The target is a DUF6916 domain-containing protein from Shewanella.

Target sequence: MHSIEDFNFKNIEAIKGELLLVEDTQGNSLSVTVRGVRTGSAHSGDYESFTTHLVDNEPQRIPQGSYNFSHSKIGQHFLFCTATSATDYEIVINRSKISQSPP

Starting binder sequence: SRSLREYIKSFRKVAKSKKEVEKAQEKLLKEGNLEGSNALIALVKRYRKMSEEEKKPGSNEAMEKLLEGVPEKVLEIIYDLVN

The two are predicted to dock like this:
Amino acid sequence: MHSIEDFNFKNIEAIKGELLLVEDTQGNSLSVTVRGVRTGSAHSGDYESFTTHLVDNEPQRIPQGSYNFSHSKIGQHFLFCTATSATDYEIVINRSKISQSPP
Amino acid sequence: SRSLREYIKSFRKVAKSKKEVEKAQEKLLKEGNLEGSNALIALVKRYRKMSEEEKKPGSNEAMEKLLEGVPEKVLEIIYDLVN
Repeated sequence: MHSIEDFNFKNIEAIKGELLLVEDTQGNSLSVTVRGVRTGSAHSGDYESFTTHLVDNEPQRIPQGSYNFSHSKIGQHFLFCTATSATDYEIVINRSKISQSPP
Repeated sequence: SRSLREYIKSFRKVAKSKKEVEKAQEKLLKEGNLEGSNALIALVKRYRKMSEEEKKPGSNEAMEKLLEGVPEKVLEIIYDLVN
């Protein structure tokens, strides 16, 4: 069972090297590997700013856009994904931990 | 509906202003659109890393690639802020 906030720096760091399922709105899916995660300059106890780095073994399979990303330890989340190269992708997260932490 | 070229013009104006980016993000968050809010921030960060040549008006190829797949709601909010 996973809450809205389970897509966070600590949980992504813990699944480095594991697969995320990527699903589009048409029901197509594939998996990408979590390469790593880094914090941004605004990241703090009250604010989460981090970037998840993903890699695919085959080029150009994920156009820039929004998809559902899933893993058993983080749940399913609809997120915008950018392509940094033919096989590398990023998901940028910026959110307040205080105002966006509902029960 | 609005053309991609109109969205590019509007994005350039918004992305140059920290205040306008914050306004756009606030509107997206008020609507509960977290995916759109994160997309906006990702785009601004990518835009700021582009070379000055890629940013210049005249050839929009780099800007068209930057805005590919961006949710239409994000583009509409950006456009409405400056038009």

Nothing here is measured: every structure and outcome comes from a computational prediction.

The first candidate edits the binder with L34E/R46M/S59N. Arg46, on helix 3, hydrogen-bonds to target Gln64 and rests against Thr82, while binder Leu34 and Ser59 have no regular partner. Is it true that these edits would impair recognition of the target?

Prediction: Not true; recognition is expected to improve, and this candidate becomes the running best. Met46 keeps the Thr82 contact without the hydrogen bond, and Glu34 and Asn59 make no lasting contact. The contacts do not explain the gain.

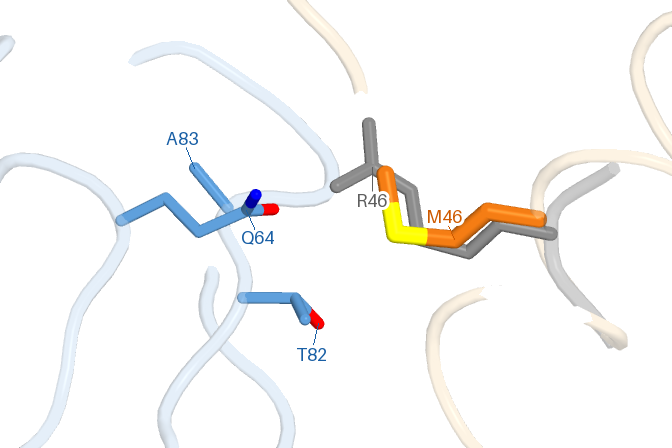
R46M beside target Gln64, Thr82 and Ala83, with the old side chain gray, the new one orange and target residues blue. These views use one predicted model apiece and draw its polar contacts as dashes; some don't hold up in repeat predictions, and the text doesn't count them.

Binder Glu35, on helix 3, hydrogen-bonds to target Ser66 and lies against Ser66, Phe78 and Leu79. Binder Ile41 grazes target Val92 and Asn94, and its loop residue Val70 meets target Phe80. Does E35V/I41V/V70M make the binder stickier?

Prediction: No, it is modelled as about equally sticky, and the edits are dropped. Val35 keeps only Phe78, Met70 hardly reaches Phe80, and Val41 settles against Val92. That closer packing may offset the losses.

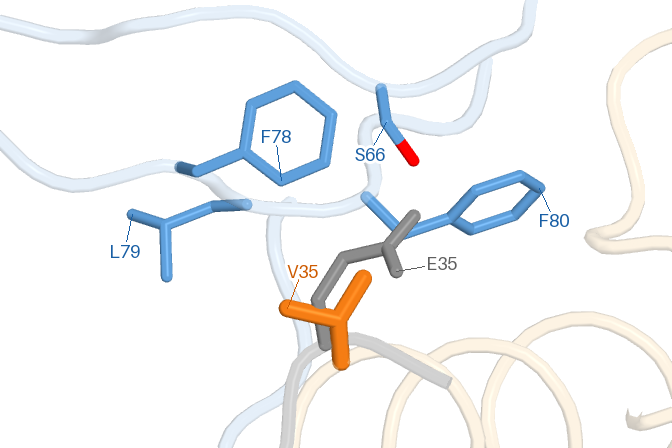
E35V with target Ser66, Phe78, Leu79 and Phe80.

Q25V/A42N/M46F changes Gln25 on helix 2, which brushes target Tyr47 and Asn94, and Ala42 and Met46 on helix 3, which touch target Val92 and Thr82 respectively. Does this candidate bind better or worse than the running best?

Prediction: Far worse; computed binding drops, and no reliable bound arrangement emerges. Larger side chains at 42 and 46 may crowd the helix off the target, though no edit is isolated.

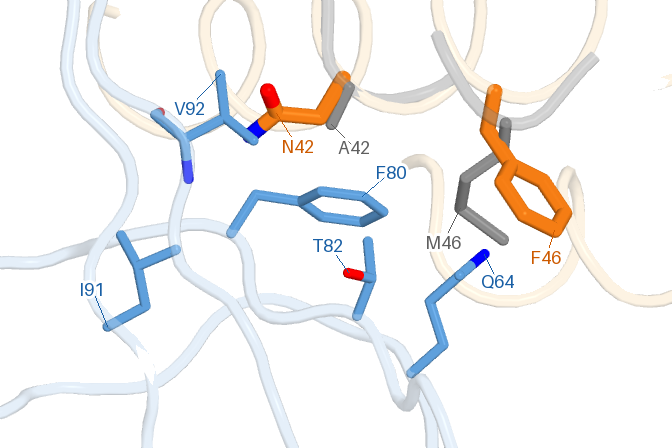
M46F and A42N, overlaid on the earlier pose, with target Gln64, Phe80, Thr82, Ile91 and Val92.

Binder Ala39 sits against target Phe80. Leu67, on binder helix 4, skims target Gln64, to which the neighbouring Glu68 makes a backbone hydrogen bond. Does A39L/L67H/E68R disrupt association with the target?

Prediction: Yes, modelled association is weakened. The new residues keep the old contacts, but binder Glu35 loses target Ser66 and Phe78, while helix 2 gains contacts with target Ala42, Tyr47 and Asn94. The binder seems to shift, perhaps to accommodate the bulkier Leu39.

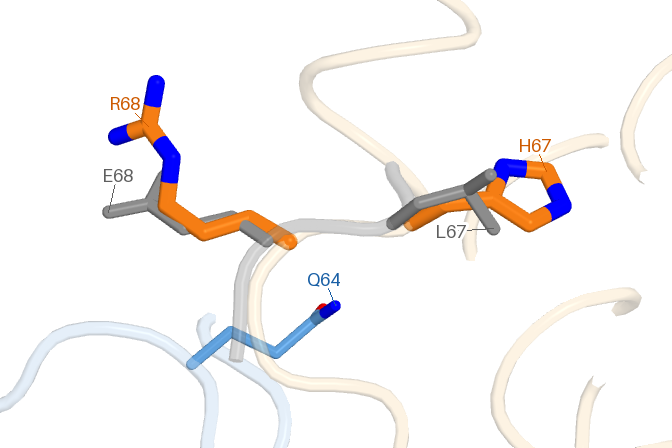
E68R and L67H with target Gln64.

Asn38, on binder helix 3, lies against target Val92 and Ile93 and hydrogen-bonds to the backbone of Asn94. Would N38Y tighten or loosen the grip?

Prediction: Loosen it greatly, according to the model, which finds no convincing placement for the binder. The aromatic ring is probably too large for a position so close to the target's strand, and it also replaces the hydrogen-bonding amide.

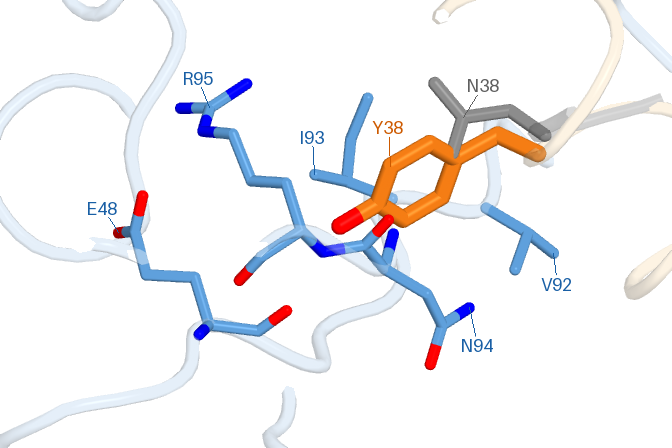
N38Y, overlaid on the earlier pose, with target Glu48, Val92, Ile93, Asn94 and Arg95.

Binder Ala42 touches target Val92, and the backbone of binder Glu68 bonds to target Gln64. What happens to binding with A42N/E68N?

Prediction: Binding is expected to deteriorate sharply. Yet Asn42 keeps Val92 and adds a hydrogen bond to target Thr82, Asn68 keeps the backbone bond, and binder Glu34 reaches target Ile4. These contacts do not account for the drop; one possibility is the cost of burying a larger, polar group at 42.

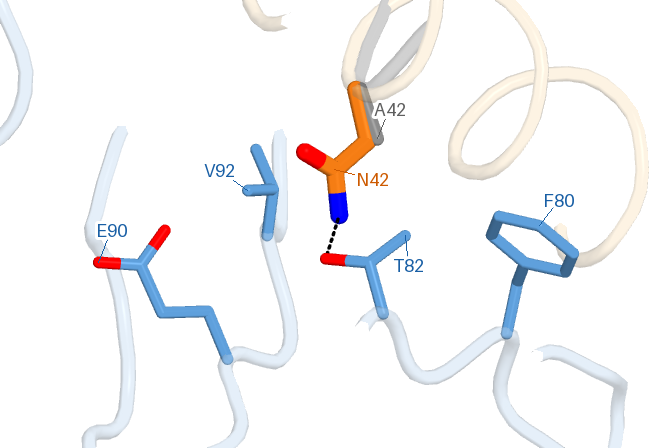
A42N with target Phe80, Thr82, Glu90 and Val92.

A42E/K45Q/E68A alters the same two positions along with Lys45, a helix 3 residue in faint contact with target Thr51 and Val92. These edits would impair recognition: true or not?

Prediction: True, predicted recognition is impaired. Glu42 hydrogen-bonds to target Thr82 and touches Thr82 and Val92, but it sits near target Glu90, where like charges probably repel. Gln45 only brushes Val92, and Ala68 retains the bond to Gln64, which needs no side chain.

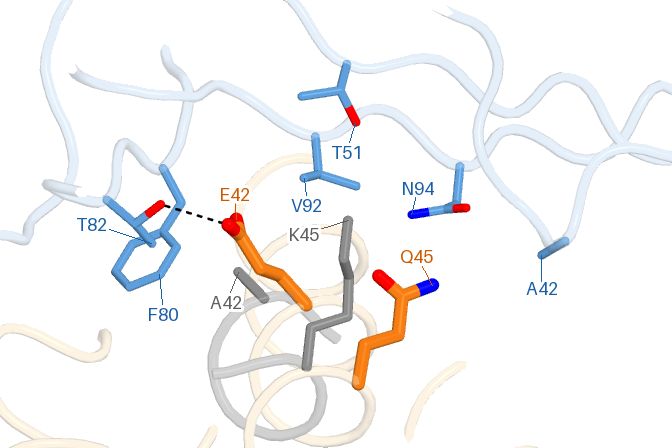
A42E and K45Q with the target's Ala42, Thr51, Phe80, Thr82, Val92 and Asn94.

Binder Glu35 spans target Ser66, Phe78 and Leu79, while binder Ala39 and Val70 both meet target Phe80. Does E35R/A39I/V70Q make the binder stickier?

Prediction: No, computed stickiness is about the same, so the running best stands. Arg35 keeps the Ser66 hydrogen bond and Phe78, and Ile39 and Gln70 still meet Phe80. The binder's loop loses its Glu68 and Pro71 contacts, while its Leu29, Glu34 and Ser37 gain target Tyr47, Arg95 and Asn94 respectively. Gains and losses plausibly cancel.

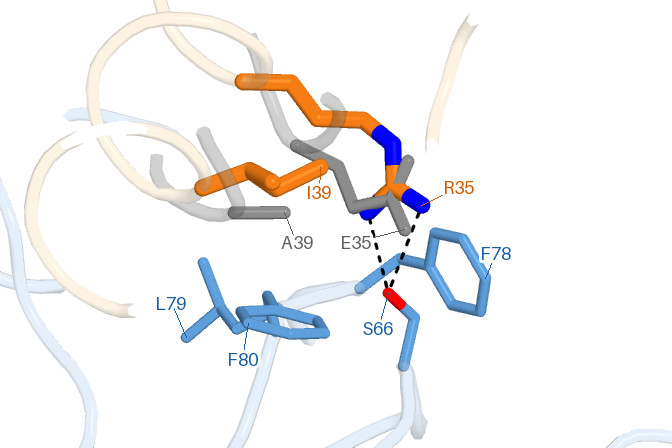
E35R and A39I with target Ser66, Phe78, Leu79 and Phe80.

E35D/N38M replaces two hydrogen-bonding residues on helix 3: Glu35, the partner of target Ser66, and Asn38, the partner of the target's Asn94 backbone. Is binding better or worse than in the running best?

Prediction: Much worse; predicted binding falls, leaving no dependable complex to inspect. Aspartate shortens the reach at 35, and methionine may crowd position 38, as tyrosine seems to. Either or both could be responsible.

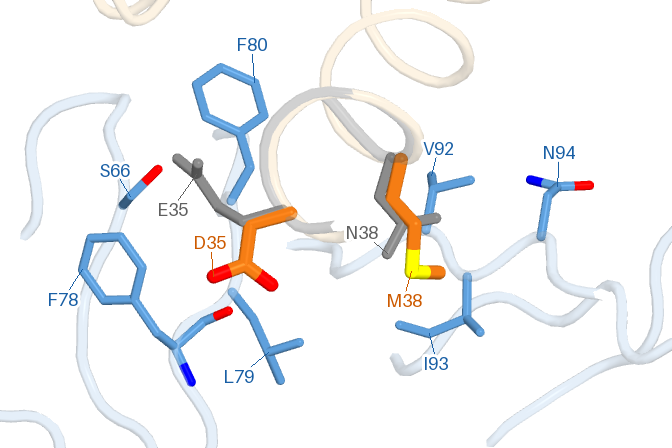
E35D and N38M, overlaid on the earlier pose, with target Ser66, Phe78, Leu79, Phe80, Val92, Ile93 and Asn94.

Leu43, on binder helix 3, leans on target Phe80. Does L43V disrupt association?

Prediction: No, modelled association is promoted, and L43V joins the running best. Val43 touches the same ring, so the contacts alone offer no explanation. A shorter hydrophobic side chain may let the helix sit more comfortably against Phe80 while still covering it.

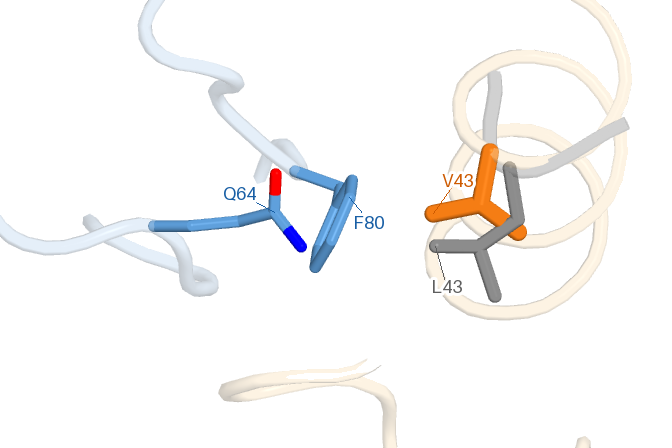
L43V with target Gln64 and Phe80.

Binder Asn38 now touches target Ile93 and still bonds to the Asn94 backbone, whereas binder Arg48, farther along helix 3, has no consistent partner. Would N38G/R48E tighten or loosen the grip?

Prediction: The computed grip tightens, and both edits are carried forward. Gly38 only grazes target Val92, and Glu48 remains unengaged. Binder Ser37 takes over the Asn94 backbone bond and Leu29 gains target Tyr47, though binder Ala42 loses Val92. Removing the side chain at 38 may let the helix reseat, but the charge reversal at 48 could also contribute.

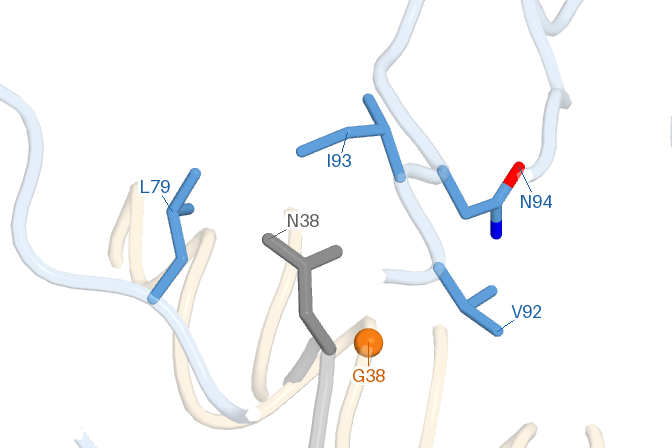
N38G with target Leu79, Val92, Ile93 and Asn94.

In this running best, binder Ala42 rests on target Phe80. What happens to binding with A42K?

Prediction: Binding is expected to deteriorate severely, and the binder cannot be placed with confidence. Lysine is long and charged, and probably cannot fit where a methyl group sits. Candidates with neutral or negative replacements here also fare poorly, which suggests that space matters more than the sign of the charge.

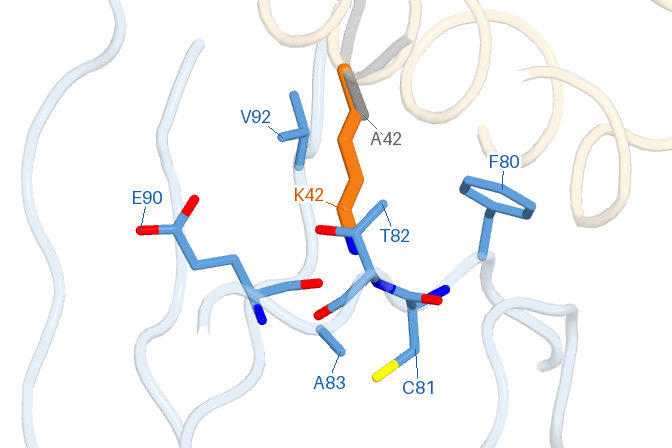
A42K, overlaid on the earlier pose, with target Phe80, Cys81, Thr82, Ala83, Glu90 and Val92.

One helical turn earlier, binder Ala39 also faces target Phe80. Is it true that A39Q would impair recognition?

Prediction: True, predicted recognition is heavily impaired, with no trustworthy bound structure. Candidates with leucine or isoleucine here keep the Phe80 contact, so bulk alone is an unlikely cause. A polar amide probably suits this hydrophobic spot badly.

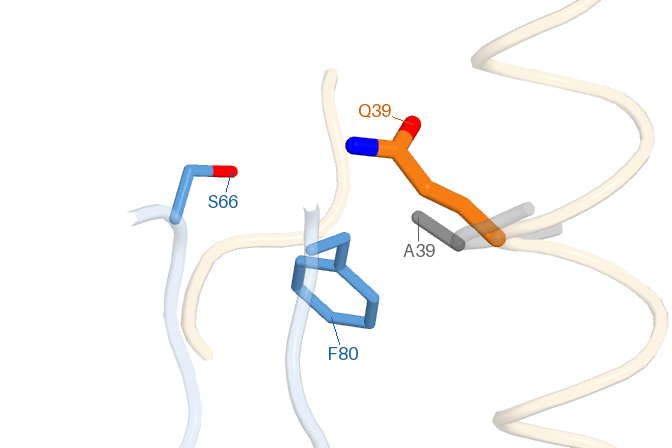
A39Q with target Ser66 and Phe80.

E35I/E68D/P71R changes Glu35, the partner of target Ser66, Phe78 and Leu79, and two loop residues: Glu68, bonded to target Gln64, and Pro71, which lies against target Phe80. Is this candidate stickier?

Prediction: No, it is modelled as far less sticky, and its position on the target is uncertain. Valine at 35 is tolerated in an earlier candidate, so suspicion falls on swapping a rigid, nonpolar proline for arginine, although that edit is not tested alone.

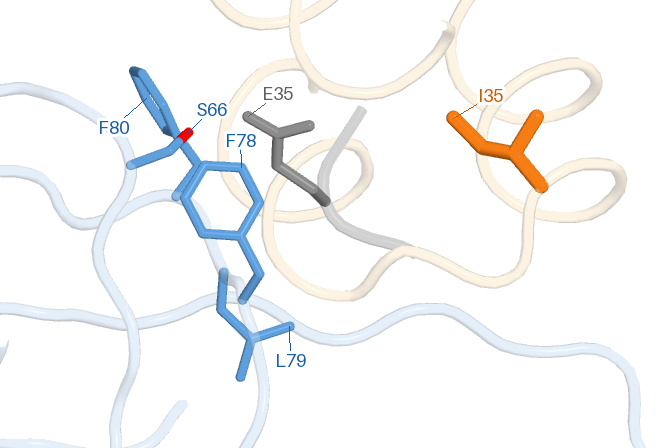
E35I, overlaid on the earlier pose, with target Ser66, Phe78, Leu79 and Phe80.

Binder Glu34 now forms a salt bridge with target Arg95, binder Ala42 touches target Phe80, and binder Leu67 skims target Gln64. Does E34D/A42P/L67A bind better or worse than the running best?

Prediction: Worse; computed binding drops. Asp34 keeps the salt bridge and meets target Ile93, Pro42 shifts to target Val92, and Ala67 loses touch. Binder Ser37 adds a backbone bond to target Asn94, but binder Ile41 and Val70 lose their packing. Proline may distort helix 3.

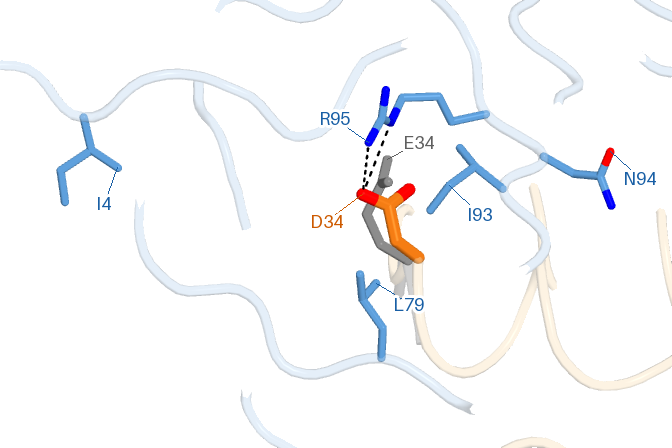
E34D with target Ile4, Leu79, Ile93, Asn94 and Arg95.

On helix 3, binder Glu34, Glu35 and Ser37 make polar links to target Arg95, Ser66 and the Asn94 backbone respectively. Does E34D/E35S/S37N disrupt association?

Prediction: Yes, predicted association is badly disrupted, and no credible complex results. All three positions stay polar, but their lengths change. Hydrogen bonds depend on distance and angle, so several links may fail together.

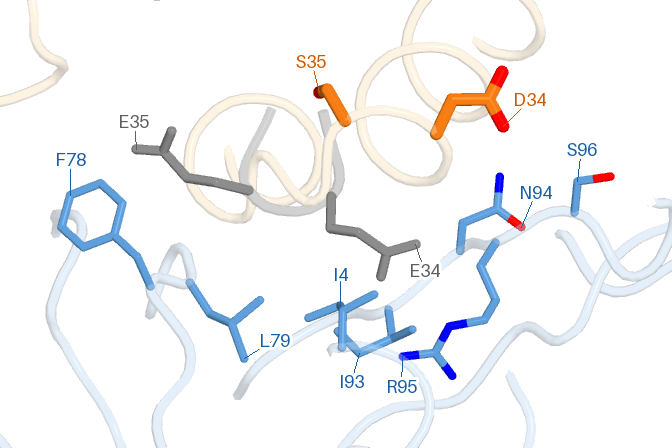
E35S and E34D, overlaid on the earlier pose, with target Ile4, Phe78, Leu79, Ile93, Asn94, Arg95 and Ser96.

Binder Gly38 just reaches target Val92, binder Ala42 rests on target Phe80, and Lys65 on helix 4 brushes target Gln64. Would G38E/A42V/K65E tighten or loosen the grip?

Prediction: The modelled grip loosens drastically, with no clear docking position. Enlarging two small residues on the same helix face probably causes crowding, in line with the other candidates at 38 and 42. The added negative charge may also count.

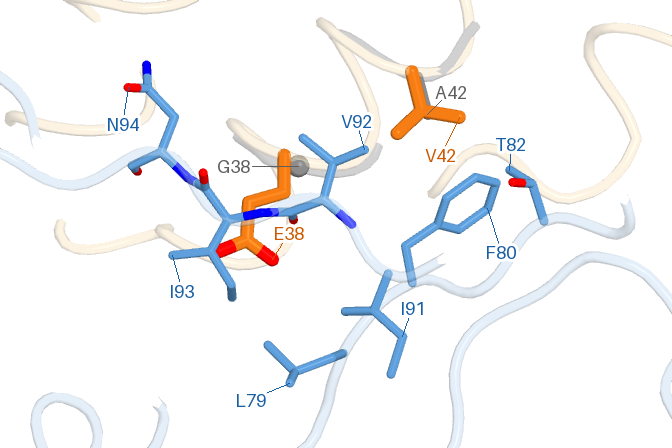
A42V and G38E, overlaid on the earlier pose, with target Leu79, Phe80, Thr82, Ile91, Val92, Ile93 and Asn94.

Binder Val43 contacts target Phe80, and Gly69 in the binder's loop lightly touches target Gln64, Gly65 and Phe80. What happens to binding with V43A/G69A?

Prediction: Binding is expected to deteriorate greatly, and no firm placement is found. Alanine may be too short to cover Phe80 from 43, or the loop may depend on glycine's small size and flexibility. The two effects cannot be separated here.

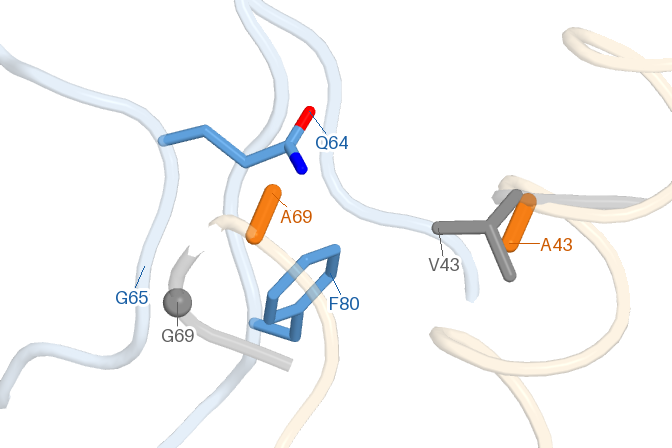
G69A and V43A, overlaid on the earlier pose, with target Gln64, Gly65 and Phe80.

The overall best design carries L34E/N38G/L43V/R46M/R48E/S59N. It is predicted to bind far better than the starting binder, with a confidently modelled interface.

Final binder sequence: SRSLREYIKSFRKVAKSKKEVEKAQEKLLKEGNEEGSGALIAVVKMYEKMSEEEKKPGNNEAMEKLLEGVPEKVLEIIYDLVN

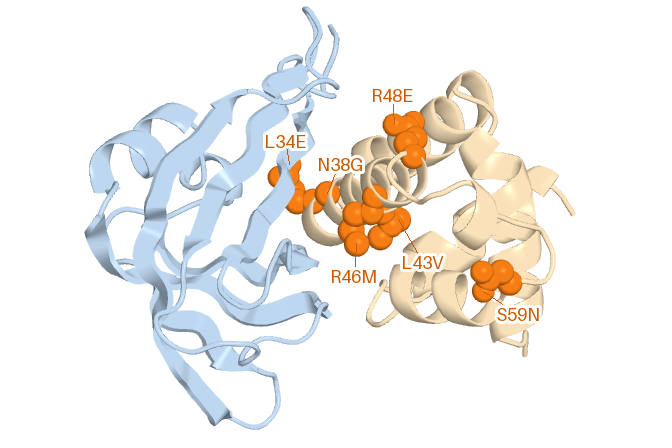
The whole final complex, with the target pale blue, the binder pale orange and side chains that differ from the start as orange spheres.

The predictions favor a binder that surrounds target Phe80 with compact nonpolar side chains: Ala39, Ala42 and Val43 from helix 3, and Val70 and Pro71 from the loop. Valine in place of leucine at 43 is the only gain traced to a single edit. Further packing comes from binder Leu29 on target Tyr47 and Arg95, Ile41 on target Val92 and Asn94, and Met46 on target Thr82.

Around that core, they favor polar links of suitable reach: binder Glu34 to target Arg95, Glu35 to target Ser66, and Ser37 to the target's Asn94 backbone, with glycine next door at 38. Binder Leu66 and Glu68 hold target Gln64 through their backbones, so loop shape probably matters there.

The clearest things to avoid, each shown by a lone edit, are a bulky ring at 38, a polar amide at 39 and a long charged side chain at 42. Every candidate that replaces Ala42 fares worse. Combined edits also advise caution about shrinking 43 to alanine, replacing Gly69 or Pro71, or changing several polar links at once.